Researcher: The target is the ribonuclease P protein component from Alcaligenaceae: MQSATYPKAARLHRPSEFTNLLRGRRVSRGALFTLNHAQPSPPLPEPTARLGMIIAKRFAVRATTRNTIKRVIRESFRHHRLNLPAADYLVRLHGKIEPCSLTVLRQRVRQEVDSHFARALASRPDNKEQR

The starting design is a 72-residue minibinder: VSEEAREELEDLKDEAFEEIFDFVEIMIKRIEKEGGENAEEKIELVYMLAQRLMEQIMQIYEQAMEELEEEQ

Folding the sequences together gives this model.
Amino acid sequence: MQSATYPKAARLHRPSEFTNLLRGRRVSRGALFTLNHAQPSPPLPEPTARLGMIIAKRFAVRATTRNTIKRVIRESFRHHRLNLPAADYLVRLHGKIEPCSLTVLRQRVRQEVDSHFARALASRPDNKEQR
Amino acid sequence: VSEEAREELEDLKDEAFEEIFDFVEIMIKRIEKEGGENAEEKIELVYMLAQRLMEQIMQIYEQAMEELEEEQ
Repeated sequence: MQSATYPKAARLHRPSEFTNLLRGRRVSRGALFTLNHAQPSPPLPEPTARLGMIIAKRFAVRATTRNTIKRVIRESFRHHRLNLPAADYLVRLHGKIEPCSLTVLRQRVRQEVDSHFARALASRPDNKEQR
Repeated sequence: VSEEAREELEDLKDEAFEEIFDFVEIMIKRIEKEGGENAEEKIELVYMLAQRLMEQIMQIYEQAMEELEEEQ
């Protein structure tokens, strides 16, 4: 059984990678997050899905909140990564996080980002699902 | 290096990147609403300025992270 990991190579590091995502297309926008994607330029030698995150303090004041959000996003991405079209993906927090328990926070974040990644998978023309 | 110092630097980088993304979105919407013959050129300039700024921010961030590692 293949391990569901999040290798460092699947993280965005370089400024040009983020610049491509500035120009990238929005996949979806939810109450808390937007998901954008773009093709890397130049193309990767081994195409894969990579994840970047922007979780700004003005939307989530406490560091524990931001760290929890990042962990949940990474967990969701890890479960979807092998099925996602090869591209660079950016999850960006835009909704202000109101005080709540970490359990409620994890549930809300997970539900929304799973929906975002499901939409990214469904947007492929050749991967149509009936039902 | 202290975990708090690393988190603070990453928080500053995230905040700066968010501001740049907001700036780009705002400026592109304004340029598209105004229209005109040079709209595409203006949009490209906005992207180029944002890219230049993000590159500088990343260089500063990486230098600061390296210095934190050296202090420990």

Where do they meet?

Modeller: Binder helix 1 lies across target I54 and L90, beside the basic residues R58, R66, K70 and R92. Helix 2 rests on the target helix carrying P15, F18, T19, L22 and R23. Every structure and binding effect here is computed, not measured.

Researcher: What happens with E18D and Y47F?

Modeller: Predicted affinity holds steady. The shorter D18 keeps its salt bridges to target R58 and R92 but no longer reaches target F59. On helix 2, F47 still lies against target R23 and adds L22. Neither edit is kept.

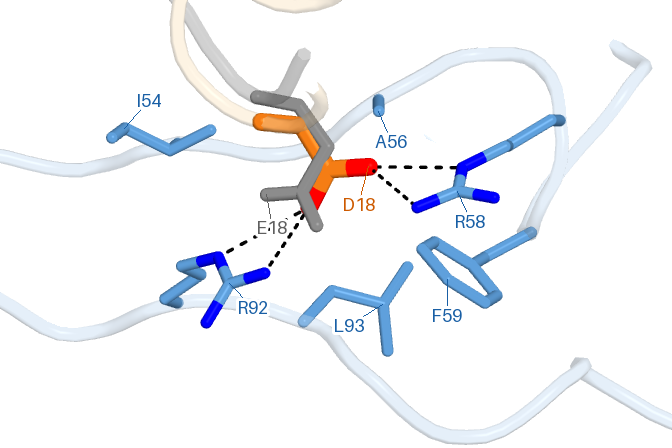
E18D near target A56, R58, F59 and R92, with the old side chain gray, the new one orange and target residues blue. Only one of the repeated predictions is pictured each time, with dashes for its possible hydrogen bonds; the description keeps to bonds found in a majority of the models.

Researcher: And E10Q with E62Q?

Modeller: This mutant ranks level with the current lead, still the starting design. Neutral Q10 gives up a salt bridge to target K70, while Q62 gains a hydrogen bond to the backbone of target H13. These may offset each other, or both may matter little.

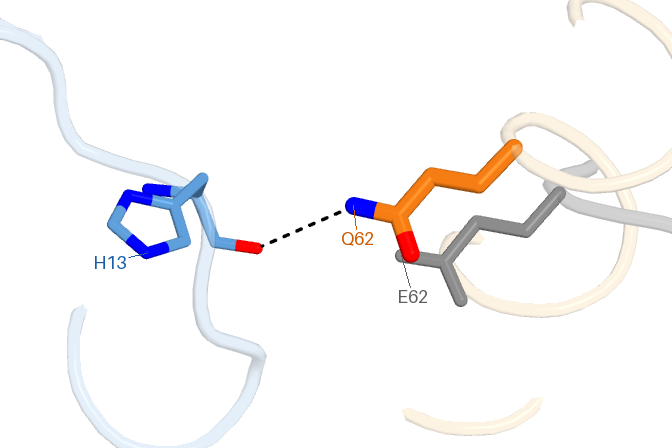
E62Q beside target H13.

Researcher: How about E7D and D14K?

Modeller: Predicted affinity falls. Binder E7 hydrogen-bonds to target N67, and D14 pairs with target K70. The mutant has no reliable placement, so its contacts are unknown, though a lysine facing K70 could be repelled.

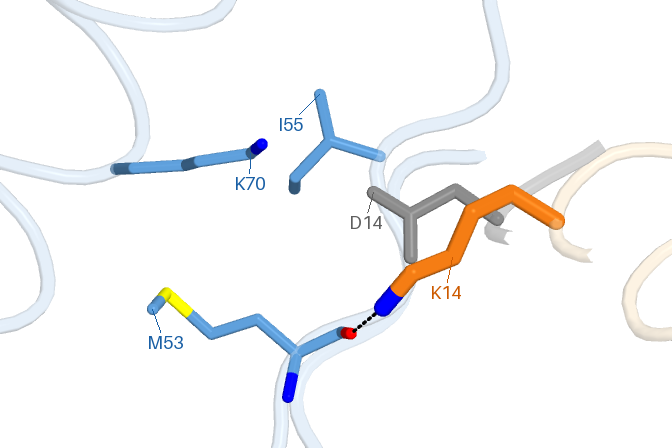
D14K near target M53, I55 and K70.

Researcher: What do D22S and M54Y do?

Modeller: The modelled interaction is about as strong as before. Serine trades salt bridges with target R58 and R92 for a hydrogen bond to R58. On helix 2, tyrosine keeps methionine's contact with target F18, leaves L22 and reaches H13, R14 and P15.

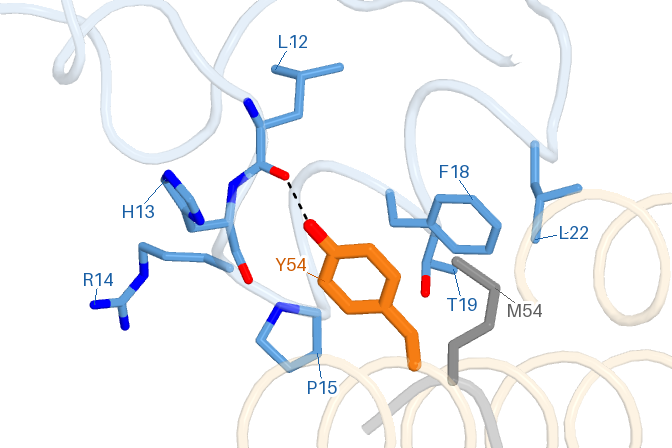
M54Y among target H13, R14, P15, F18 and L22.

Researcher: Suppose we take E15R and A50R.

Modeller: Predicted affinity falls sharply. Binder E15 hydrogen-bonds to the backbone of target K57, and A50 just grazes target L22. No dependable complex emerges. Two added arginines probably suit this basic surface badly, but their effects cannot be separated.

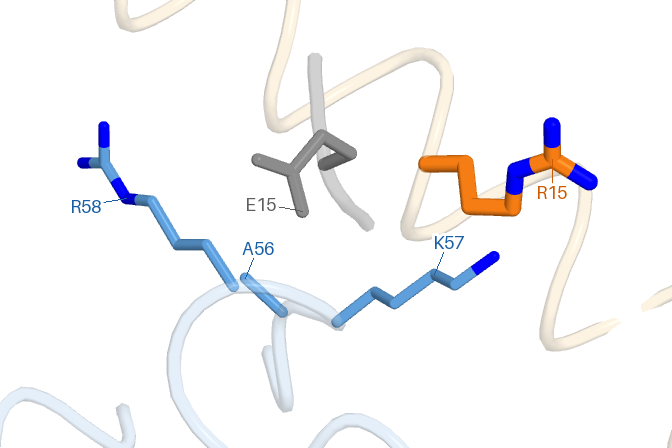
E15R near target A56, K57 and R58.

Researcher: What about F21H and A50I?

Modeller: That is a poorer predicted binder, with an uncertain position on the target. Binder F21 nestles among target L22, I54, L90 and R92, a largely oily patch that may disfavor polar histidine. Isoleucine could also crowd the space alanine occupies near L22.

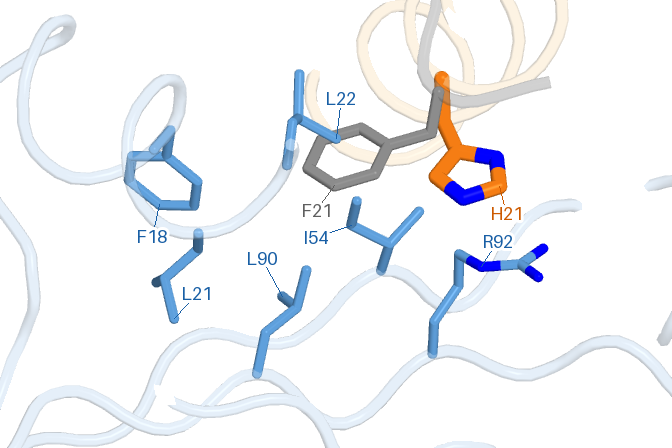
F21H among target L22, I54, L90 and R92.

Researcher: And E25Q with E44I?

Modeller: The pair is computed to be unfavorable. It removes the charges that pair with target R92 and R23, respectively, one on each binder helix. That may be the cost, but the modelled complex is too doubtful to confirm it.

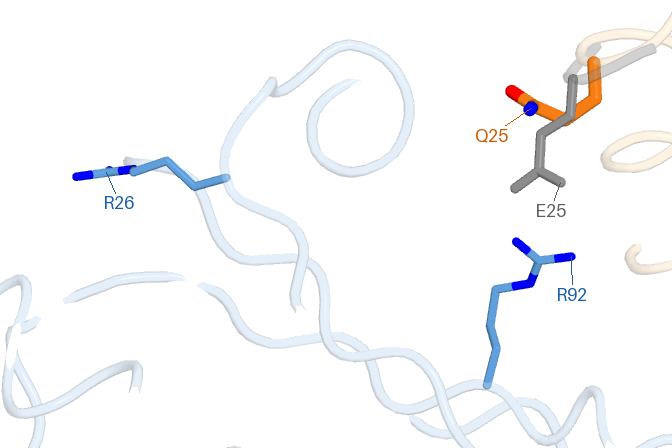
E25Q near target R26 and R92.

Researcher: What if E25Q comes with F21I?

Modeller: Predicted affinity is essentially unchanged. The binder shifts: I21 meets target F18, L22 and I54, leaving L90 and R92, and Q25 only brushes R92. Binder E7, D11 and D14 lose their polar links, while E18 finds target K70. Losing the charge at 25 thus seems tolerable in this arrangement. The starting design remains the current lead.

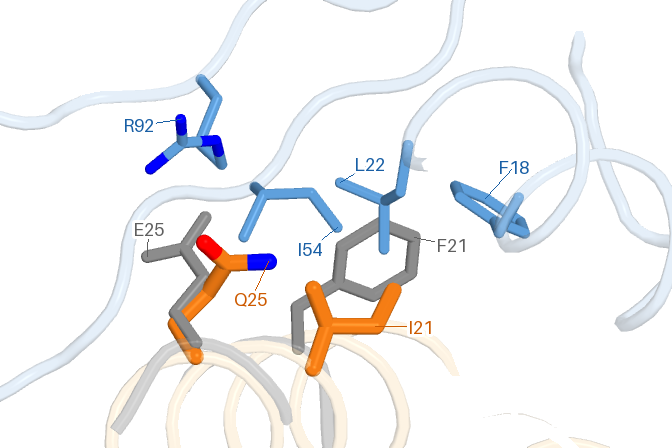
F21I and E25Q near target F18, L22, I54 and R92, with the old binder overlaid on the new pose.

Researcher: How do D14A and M54F fare?

Modeller: Predicted affinity rises, and this becomes the current lead. Alanine drops the salt bridge to target K70 and sits lightly by I54, I55 and A56. Phenylalanine extends methionine's contacts with target F18 and L22 to P15 and T19. Elsewhere, binder E32 pairs with target R25, and E18 loses its bridge to R58. Broader nonpolar packing plausibly helps, though neither edit can take sole credit.

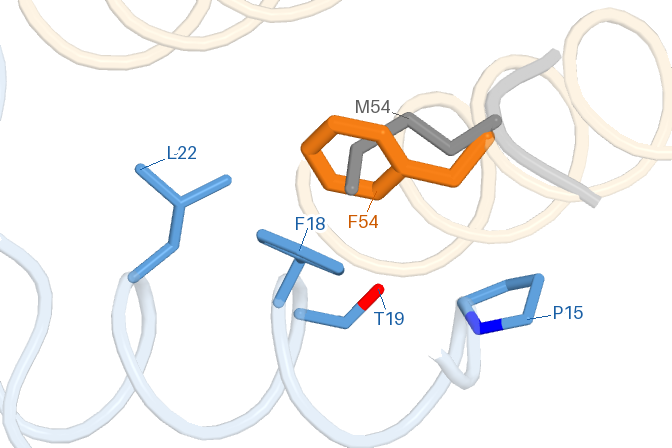
M54F against target P15, F18, T19 and L22.

Researcher: From there, what about I28F and F54L?

Modeller: The modelled interaction gets weaker. Binder I28 skims target R25, whereas F28 makes no lasting contact. Leucine at 54 keeps target F18, T19 and L22 but loses P15, which suggests the ring's reach is useful. Binder D22 and E32 also each lose a salt bridge.

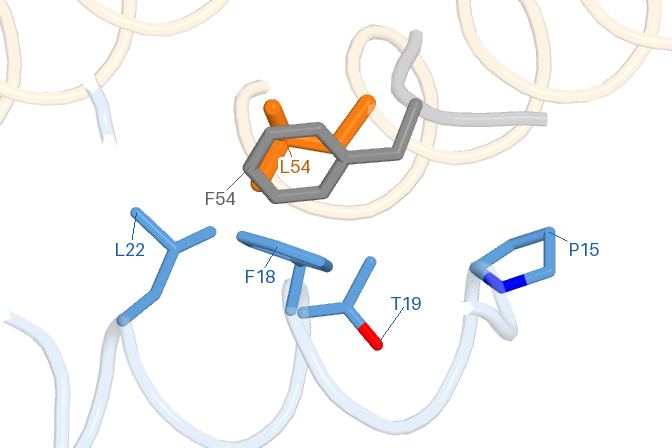
F54L beside target P15, F18, T19 and L22.

Researcher: And E19A with E32S?

Modeller: The mutant ranks alongside the current lead, which stays. The salt bridges to target R58 and R25, respectively, vanish with nothing in their place, so these two links appear dispensable.

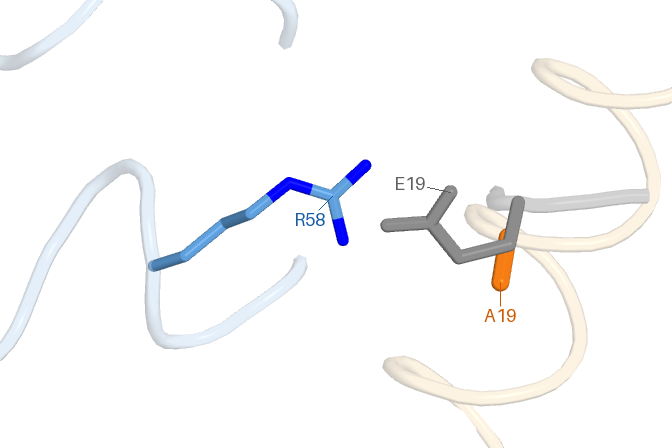
E19A near target R58.

Researcher: What comes of F21Y and D22S?

Modeller: They make a poorer predicted binder. Tyrosine retains most of the ring's packing and hydrogen-bonds to the backbone of target F18. Serine replaces two salt bridges and a hydrogen bond to target H94 with one hydrogen bond to R92. Since D22S is tolerated alongside M54Y, the added hydroxyl at 21 is a suspect, but the backgrounds differ.

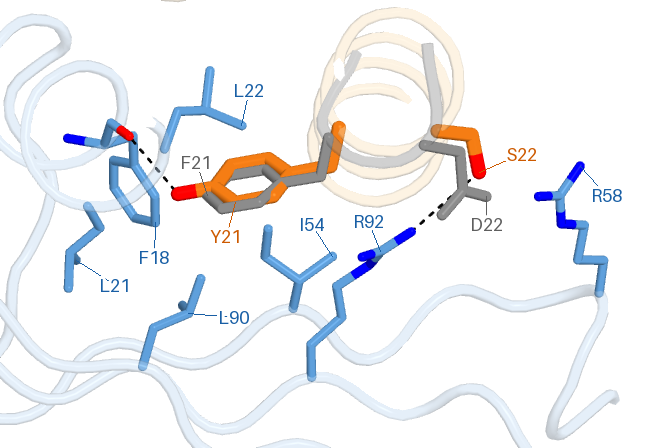
F21Y and D22S among target F18, L22, I54, R58, L90 and R92.

Researcher: How about E19D and V24G?

Modeller: This mutant ranks higher and becomes the current lead, retaining A14 and F54. Aspartate preserves the salt bridge to target R58, and glycine gives up most of valine's contact with target L22. Binder F21 swaps target F18 for L21, E18 gains F59, and E25 pairs with R26, while D22 and E32 lose bridges. Glycine usually destabilizes helices, and the edited residues' own contacts do not explain the gain. Less bulk may let the helix settle differently.

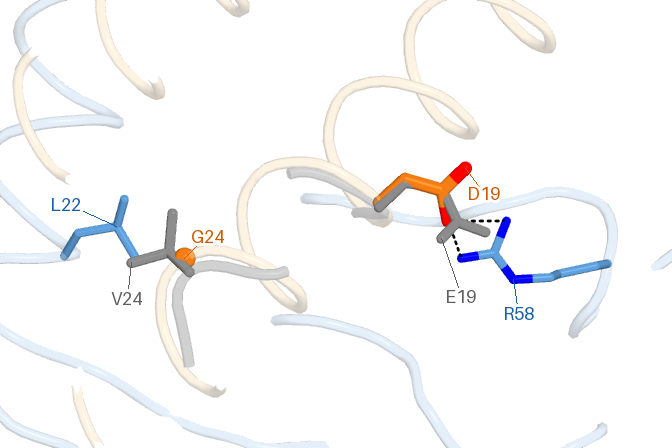
E19D and V24G near target R58 and L22.

Researcher: What do E15D and Y47R give?

Modeller: Predicted affinity falls. Binder E15 lies along target A56, K57 and R58, with backbone hydrogen bonds and a salt bridge. The shorter aspartate keeps only the bond to K57's backbone. Binder Y47 rests on target L22 and R23, whereas arginine brings a like charge next to R23. Either could hurt.

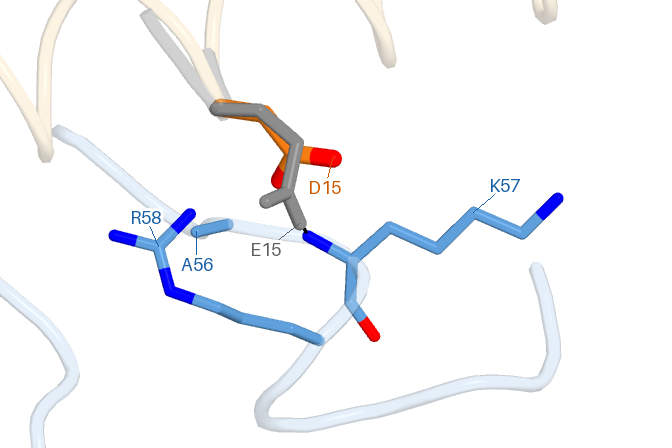
E15D beside target A56, K57 and R58.

Researcher: And E18S with F21W?

Modeller: The combination is computed to be unfavorable. Serine hydrogen-bonds to target R58 but forfeits glutamate's packing on A56 and F59 and its bridge to R92. Tryptophan keeps most of phenylalanine's neighbors but loses target I54. Binder Q51 and F54 also lose links to target T19, so the bulkier ring may disturb the fit.

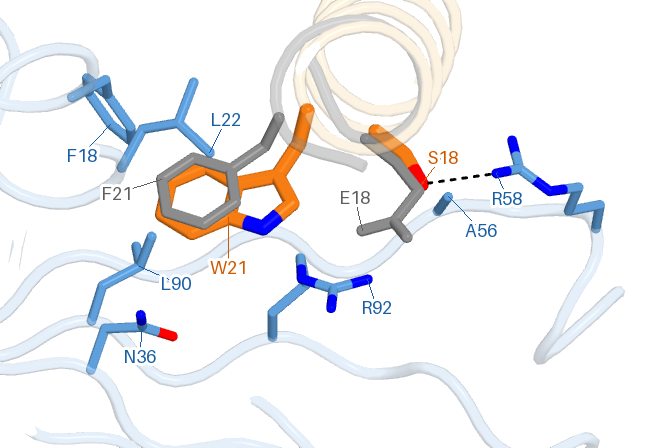
F21W and E18S among target F18, L22, A56, R58, L90 and R92.

Researcher: What about E10I and D22E?

Modeller: Predicted affinity stays about the same, and neither edit is kept. Binder E10 has no stable contact in the current lead, and isoleucine merely grazes target K70. Either acid at 22 only brushes target R92.

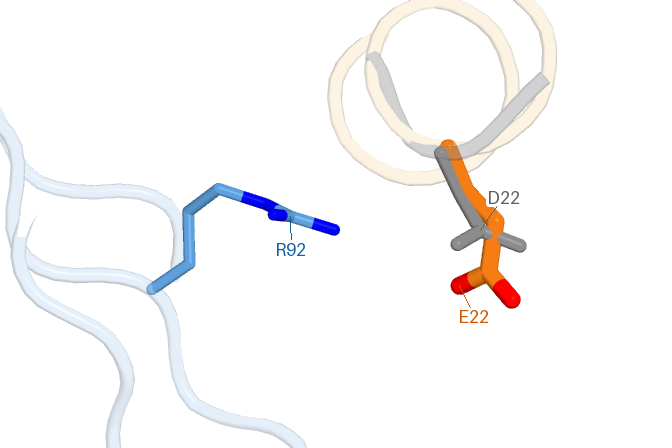
D22E near target R92.

Researcher: Which design comes out best?

Modeller: The one carrying D14A, E19D, V24G and M54F. It is a far better predicted binder than the start, with a confidently modelled interface. Its sequence is: VSEEAREELEDLKAEAFEDIFDFGEIMIKRIEKEGGENAEEKIELVYMLAQRLFEQIMQIYEQAMEELEEEQ

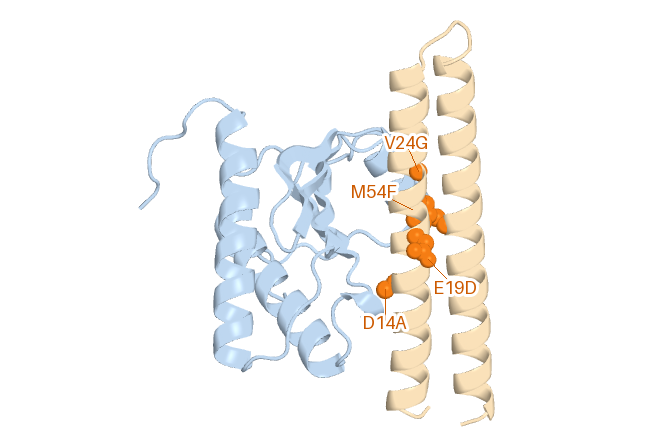
The final complex, with the target pale blue, the binder pale orange and side chains that differ from the start as orange spheres.

Researcher: So what does this target want from a binder?

Modeller: The predictions favor a nonpolar core edged with acids, though paired edits leave individual contributions uncertain. Binder F17 and F21 cover target I54, with F21 also reaching L21, L22 and L90. Binder F54 spans target P15, F18 and T19, supported by Q51 and M58, and an aromatic ring at 47 rests on target L22 and R23.

Around that core, binder D11 pairs with target K57 and R66, E15 with R58, E18 with R92, E25 with R26 and R92, and E44 with R23. Glutamate's length seems useful at 15, and the best design has small residues at 14 and 24. The acids at 10, 19, 22 and 32 look less important.

The predictions argue against adding positive charge at 14, 15, 47 or 50, and against shrinking F54 to leucine. At 21 they favor keeping phenylalanine: the isoleucine mutant only draws level, and those with histidine, tyrosine or tryptophan rank lower.